Designing a minibinder for adenosylcobinamide kinase

The target is adenosylcobinamide kinase from Priestia, possibly just one domain of it: MLIFLTGGVRSGKSTYAEALVERLLNKEAVYIATSKKTDAEMKERIKAHKLARKEGRVPWRTLEQQQGMSTLFPSLKETDVVLLDCATNWLANELFTPPSYNWPSNWEWIVANMVDEVKALHKKVRHLIVVSNEIFQGGYEEGVTANYMKALGRFHVEVVKRADVAGEIVGGIPRLKKGQVHL

The starting binder has 63 residues: SKYEEILELLDESNIELFFYMIQTGYGNPKAIDVEELKEFAKIIDDKKDKEIAEKIIKLLKEI

Modelled complex:
């Protein structure tokens, strides 16, 4: 399945996605971490996953990949259940981190390539869960541009069109707009 | 208010408009980029979402 989950800051979306990976688990769980290495929340999740593996609770494997997800395909198996966390940082890395293209004129191509990479990941693995953020709730963070907002919105719609399940996580509770899953 | 009407319309939307608007203005209708919403409305496949987008555009112009 392809599953798309979004939510605001501290919505519980990553925790919900992890629980869903555990429910859908076959052999290994793969956590694709897209944040920069200095991100404290990502570090805590990676640490928790490594502990769960060490204690034999959940067979998490971590791949730290900020952009260019196609380079991960040799590392992935058809039995993997993959959590991509998160599309917001992934898009920011593709748009703003070299090698980037001519910025205002290239964002549509970058989004199209990311959609193609999601489609290829989905075909390569057993299940793919994509987590994203709702970043515009009455204002936006410093450095966010109108083009970034457009690109993220377009990416979300393209993934959701292809997803088996899509929803928003609010206070740890799923609001599914497409498909069904149960914890 | 017209903003309350916009929020009610977004709650009724299907997947294309709902997931697009979450990123561009769902929590704050005052921040909606009307010109971007007009461009997006042209490419919406879902008939209900296209109608809702047109209603939101009209309400925003009346503000």
């Amino acid at each position: 399945m392809l599953i798309f989950l979004t939510g605001g800051v501290r919505s519980g979306k990553s925790t919900y996605a992890e629980a869903l990976v555990e429910r859908l688990l076959n052999k290994e769980a793969v956590y694709i971490a897209t944040s920069k290495k200095t991100d404290a929340e990502m570090k805590e999740r990676i640490k928790a996953h490594k502990l769960a593996r060490k204690e034999g609770r959940v067979p998490w494997r971590t791949l730290e990949q900020q952009q260019g997800m196609s380079t991960l395909f040799p590392s992935l198996k058809e039995t993997d259940v993959v959590l991509l966390d998160c599309a917001t940082n992934w898009l920011a890395n593709e748009l703003f981190t070299p090698p980037s293209y001519n910025w205002p004129s290239n964002w549509e191509w970058i989004v199209a390539n990311m959609v193609d990479e999601v489609k290829a990941l989905h075909k390569k693995v057993r299940h793919l869960i994509v987590v994203s953020n709702e970043i515009f709730q009455g204002g936006y963070e410093e450095g966010v541009t109108a083009n970034y907002m457009k690109a993220l919105g377009r990416f979300h719609v393209e993934v959701v069109k292809r997803a088996d399940v899509a929803g928003e996580i609010v206070g740890g509770i799923p609001r599914l707009k497409k498909g069904q899953v149960h914890l | 208010s017209k903003y309350e009407e916009i929020l009610e319309l977004l709650d009724e939307s299907n997947i294309e408009l709902f997931f697009y608007m979450i990123q561009t203005g769902y929590g704050n209708p005052k921040a909606i980029d009307v010109e971007e919403l007009k461009e997006f409305a042209k490419i919406i496949d879902d008939k209900k979402d296209k109608e809702i987008a047109e209603k939101i555009i009209k309400l925003l112009k009346e503000i």

The site combines a target helix, running through K150, R154, V157 and K161, with neighbouring strands and a loop bearing F136. The binder meets it mainly with its second and third helices. Every structure here, and every rise, fall or lack of change in binding, is computed rather than measured. Each design is compared with its parent, the best design up to that point, and replacements always refer to binder residues.

1. What happens with Y20→E + T24→Y, both in the second helix? Computed binding goes down sharply. In the parent, Y20 lies against the target's G153 and V157, while T24 only grazes M149. The variant cannot be placed reliably. Glutamate may be a poor cover for that nonpolar patch, or the new tyrosine may lack room.

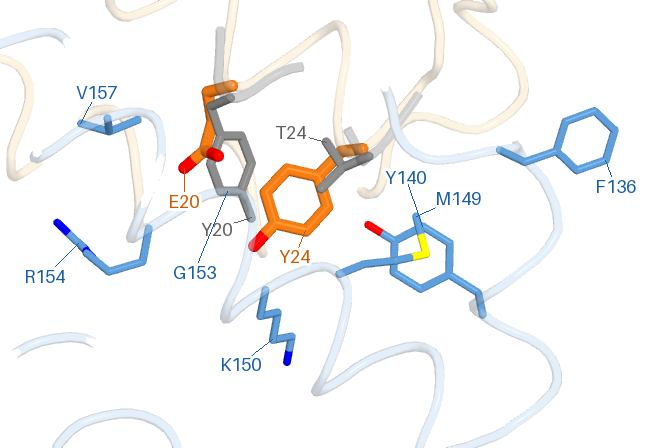
Y20→E + T24→Y near the target's M149, G153 and V157, with old side chains gray, new ones orange and target residues blue. Throughout, dashed lines are the polar contacts of just the one model drawn; only those that persist from model to model count as bonds in the text.

2. What about I15→A, in the same helix? This design is predicted to bind better and becomes the parent. Isoleucine touched the target's V160, K177 and K178; alanine keeps only K177. Binder D11 gains a backbone hydrogen bond to target R175, while the salt bridges from E16 to target K161 and from E36 to target R154 disappear. The contacts do not readily explain the gain, though a smaller side chain may let the helix settle differently.

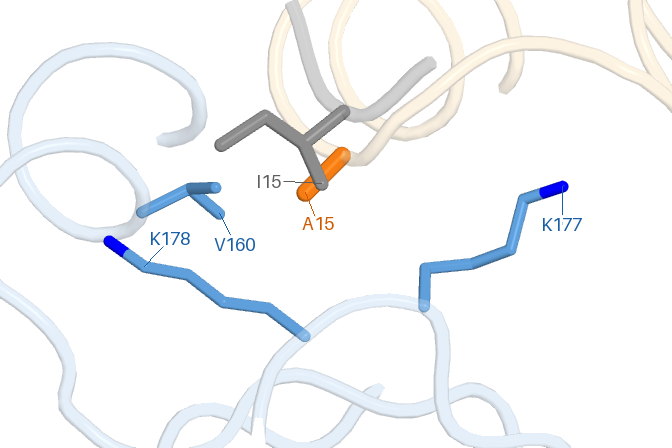
I15→A beside the target's V160, K177 and K178.

3. How does A15→K + F19→A fare? It is predicted to destabilize the complex severely, and its position on the target becomes uncertain. The parent's F19 nestles among the target's F4, T6, V160, A166, G167, E168 and K177. Alanine would leave much of this largely nonpolar pocket empty, and a lysine at 15 would bring positive charge close to target K177. Either could contribute.

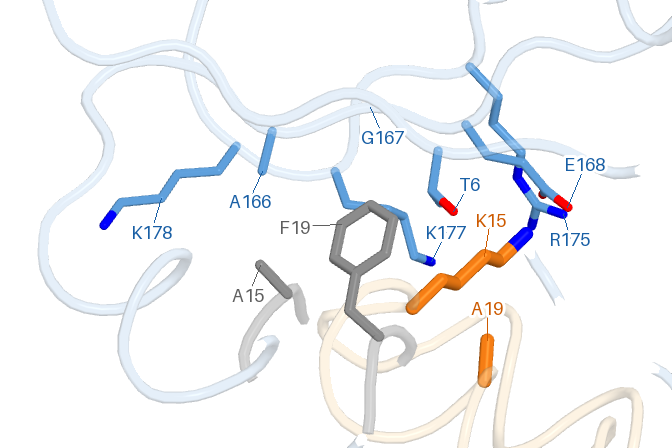
A15→K + F19→A laid onto the parent's pose, near the target's T6, A166, G167 and K177.

4. Do the binder's loops take to D33→W + D45→Y? Computed binding drops steeply, with no dependable binding geometry. D33 had no steady partner, but D45 formed a salt bridge with target K161. Tyrosine cannot supply that charge, and both replacements put large rings on loops that may be better served by small polar groups.

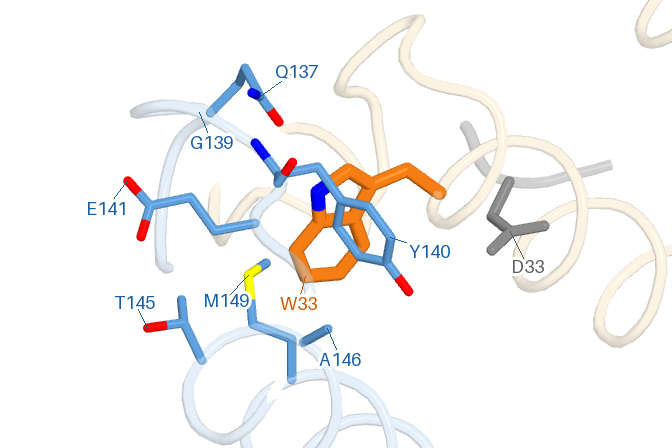
D33→W laid onto the parent's pose, near the target's Y140, T145 and M149.

5. What does E36→V do in the third helix? It is predicted to be harmless but no help, so the parent stays. Valine rests against target K150 just as glutamate did. In this parent the glutamate's charge seems to contribute little, perhaps because a lysine's long hydrocarbon stem also accepts nonpolar neighbours.

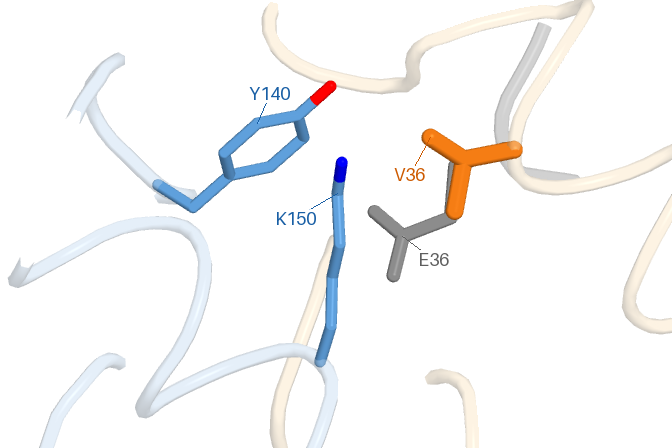
E36→V beside the target's Y140 and K150.

6. And F19→Y + D33→E, each a modest chemical change? The design is predicted to bind worse, and where it sits is unclear. D33 had no lasting target contact to lose, so suspicion falls on position 19. Tyrosine adds a hydroxyl that may find neither space nor a partner near the target's F4 and V160, although the pairing leaves this unproven.

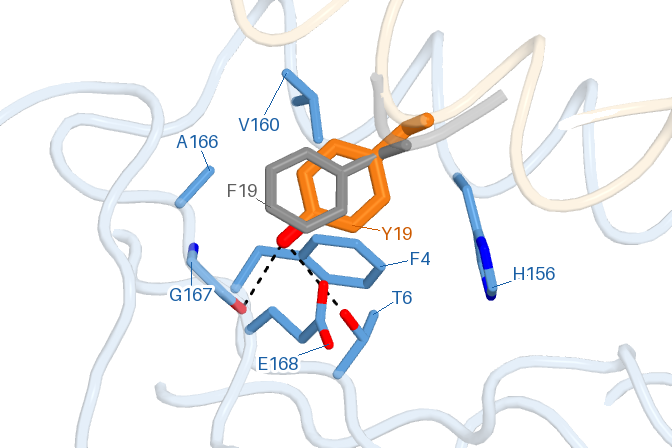
F19→Y among the target's F4, T6, V160 and A166.

7. What follows from F19→E + F40→R? The pair is predicted to be very harmful, and no trustworthy arrangement emerges. F19 filled the target's pocket, and F40 leaned on its V157. Burying glutamate would be costly because a charge must give up its surrounding water, while arginine would approach a target helix already rich in positive side chains.

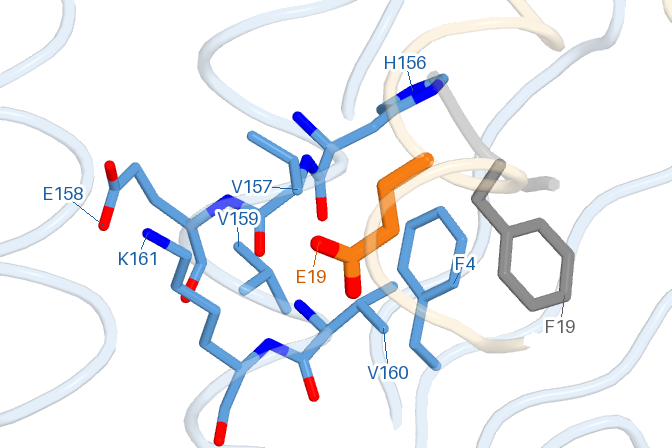
F19→E laid onto the parent's pose, near the target's F4, H156 and V160.

8. Where does A15→T + Y20→E lead? Computed binding falls a long way, leaving the binder's placement in doubt. A15 touched target K177, and Y20 covered target G153. Both designs containing E20 lose heavily, which suggests that this glycine, with no side chain of its own, offers a surface suited to a flat ring. Neither design tests E20 alone.

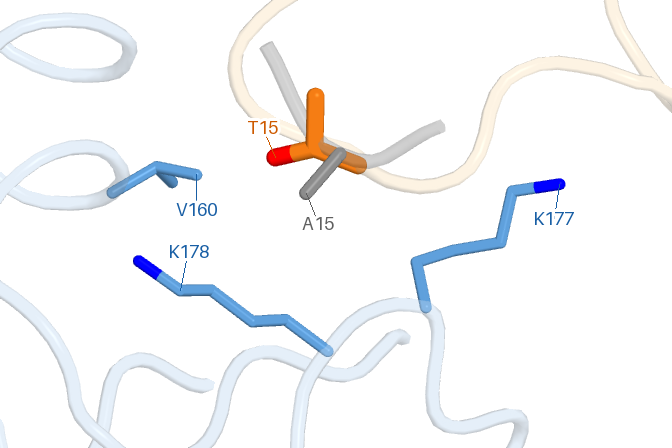
A15→T laid onto the parent's pose, beside the target's V160, K177 and K178.

9. What is the effect of F18→M + F19→H? The replacements are predicted to destabilize the complex. M18 keeps target K177 but loses E168. H19 stays in the pocket and hydrogen-bonds to the target's H156 and G167, yet lets go of A166, E168 and K177. Binder Q23 also gains a hydrogen bond to the backbone of target I135. The new polar bonds apparently cannot repay the lost packing.

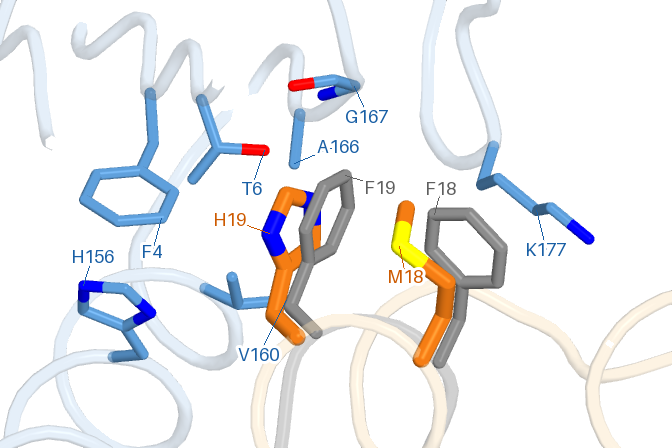
F18→M + F19→H with the target's F4, H156, G167 and K177.

10. How about I22→K + Y26→G? Computed binding goes up, and both replacements pass into the new parent. I22 lay against target E134, whereas K22 forms a salt bridge with target E168; a positive side chain plausibly suits this acidic corner. Y26 had no consistent contact, and G26 just brushes target F136. Binder D11 loses its hydrogen bond to R175. The shares of the two replacements cannot be separated.

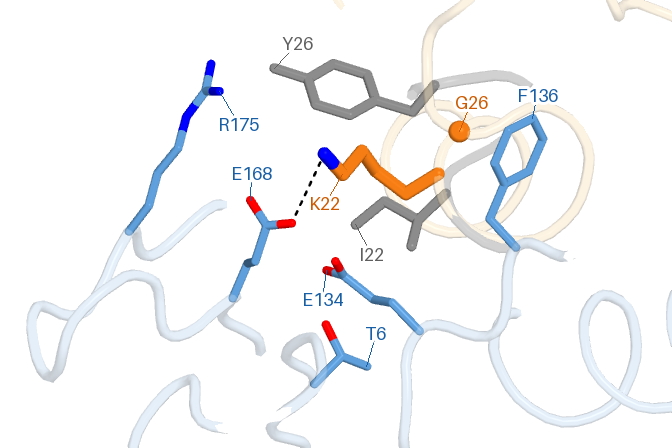
I22→K + Y26→G near the target's E134, F136 and E168.

11. What comes of G25→A + E36→D? This design is predicted to bind much better and takes over as parent. The shorter D36 still touches target K150, but its salt bridge switches from K150 to R154. Binder Y20 now reaches R154 too, and K22 picks up contact with target E134. Position 25 skims target F136 either way, so alanine may help by steadying the helix, which it generally does better than glycine.

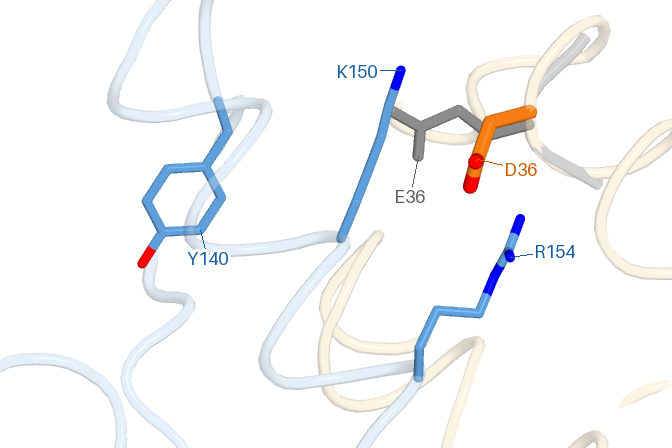
E36→D beside the target's Y140, K150 and R154.

12. Does A25→D + D36→G shift the balance? Computed binding goes down markedly. G36 gives up both the contact with target K150 and the salt bridge to R154, and binder Y20 loses R154 as well. D25 remains at the fringe of target F136. Both new residues are also poorer helix formers than those they replace, which may add to the cost.

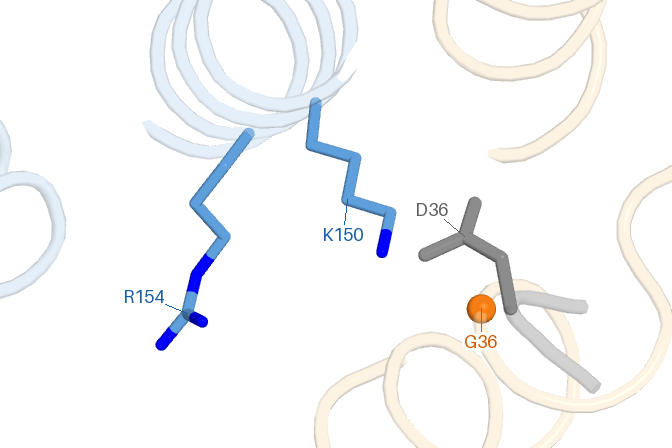
D36→G near the target's K150 and R154.

13. And A25→M + D36→L? The design is predicted to bind far worse. L36 keeps target K150 but cannot form the salt bridge, and Y20 again parts from R154. M25 still hardly meets target F136. New contacts from binder D11 to K177 and from F19 to E168 do not compensate. Since valine at 36 was harmless earlier, what is missed may be aspartate's particular pairing with R154, though M25 could share the blame.

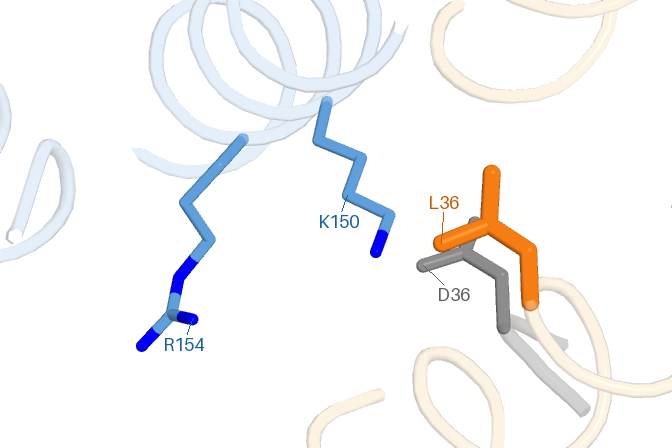
D36→L near the target's K150 and R154.

14. What does A31→N + F40→V bring? The pair is predicted to be helpful and is carried forward. Loop position 31 touches target F136 before and after. F40 rested on target V157, while V40 meets R154, and binder I43 now reaches V157 and E158. Meanwhile, E16 loses target V157, F18 loses E168 and Y20 loses R154. The smaller valine may let the third helix sit closer, but its effect is not isolated.

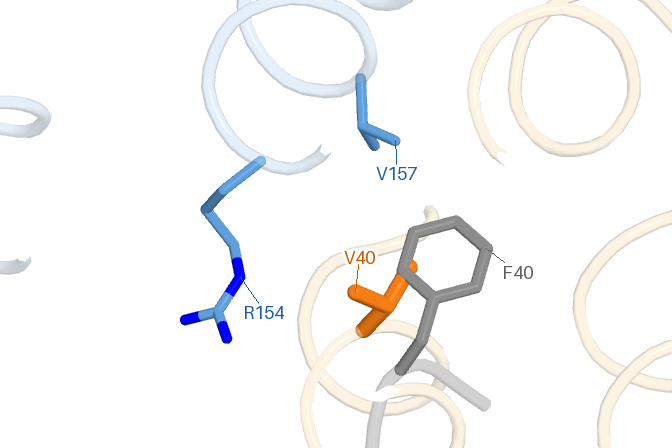
F40→V beside the target's R154 and V157.

15. How does the complex respond to E16→P + E39→D? Computed binding goes down a great deal. Position 16 trades target K161 for V160, while D39 turns a glancing contact with target R154 into a salt bridge. Proline lacks the backbone NH used in helical hydrogen bonds and may distort the helix carrying F19. An added salt bridge does not guarantee a better design.

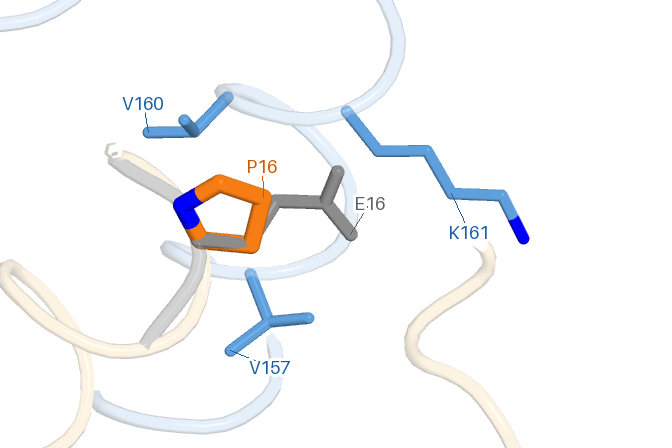
E16→P near the target's V157, V160 and K161.

16. What about I43→L, in the third helix? Computed binding is essentially unchanged, and the parent is retained. Leucine keeps the contact with target E158 and the backbone hydrogen bond to K161 but loses R154 and V157. Those particular contacts seem dispensable when a similar nonpolar side chain takes the place.

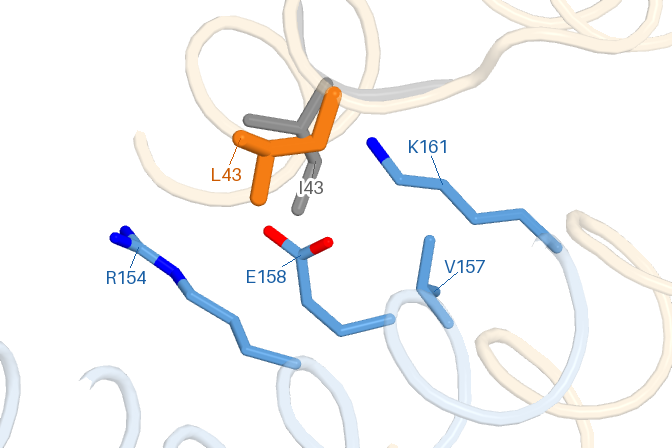
I43→L beside the target's R154, V157, E158 and K161.

The best design overall is design 14, carrying I15→A + I22→K + G25→A + Y26→G + A31→N + E36→D + F40→V. It is predicted to bind far better than the start, with a confidently modelled interface: SKYEEILELLDESNAELFFYMKQTAGGNPKNIDVEDLKEVAKIIDDKKDKEIAEKIIKLLKEI

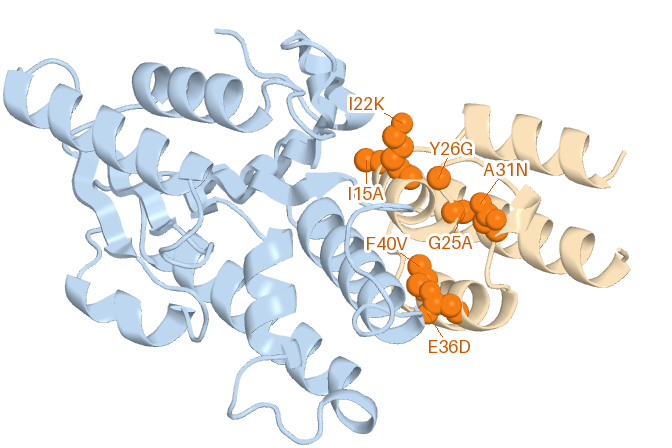
The final complex, with the target pale blue, the binder pale orange and side chains that differ from the start as orange spheres.

What, then, does this target want? The predictions favor a nonpolar centre on the binder's second helix: phenylalanine at 19 in the pocket around the target's F4, T6 and V160, and tyrosine at 20 over G153 and V157. Beside them, binder Q23 hydrogen-bonds to the backbone of target I135, and alanine is preferred to isoleucine at 15. On the third helix, valine at 40 and isoleucine or leucine at 43 fit against the target's helix.

Around that centre, the predictions favor complementary charges: binder K22 with target E168, and binder D33, D36 and D45 with target K150, R154 and K161, respectively. They argue against shrinking F19 or making it polar, glutamate at 20, proline at 16, and giving up the aspartates at 36 and 45. Most of these preferences come from paired replacements, so they are firmer for the combinations than for any single residue.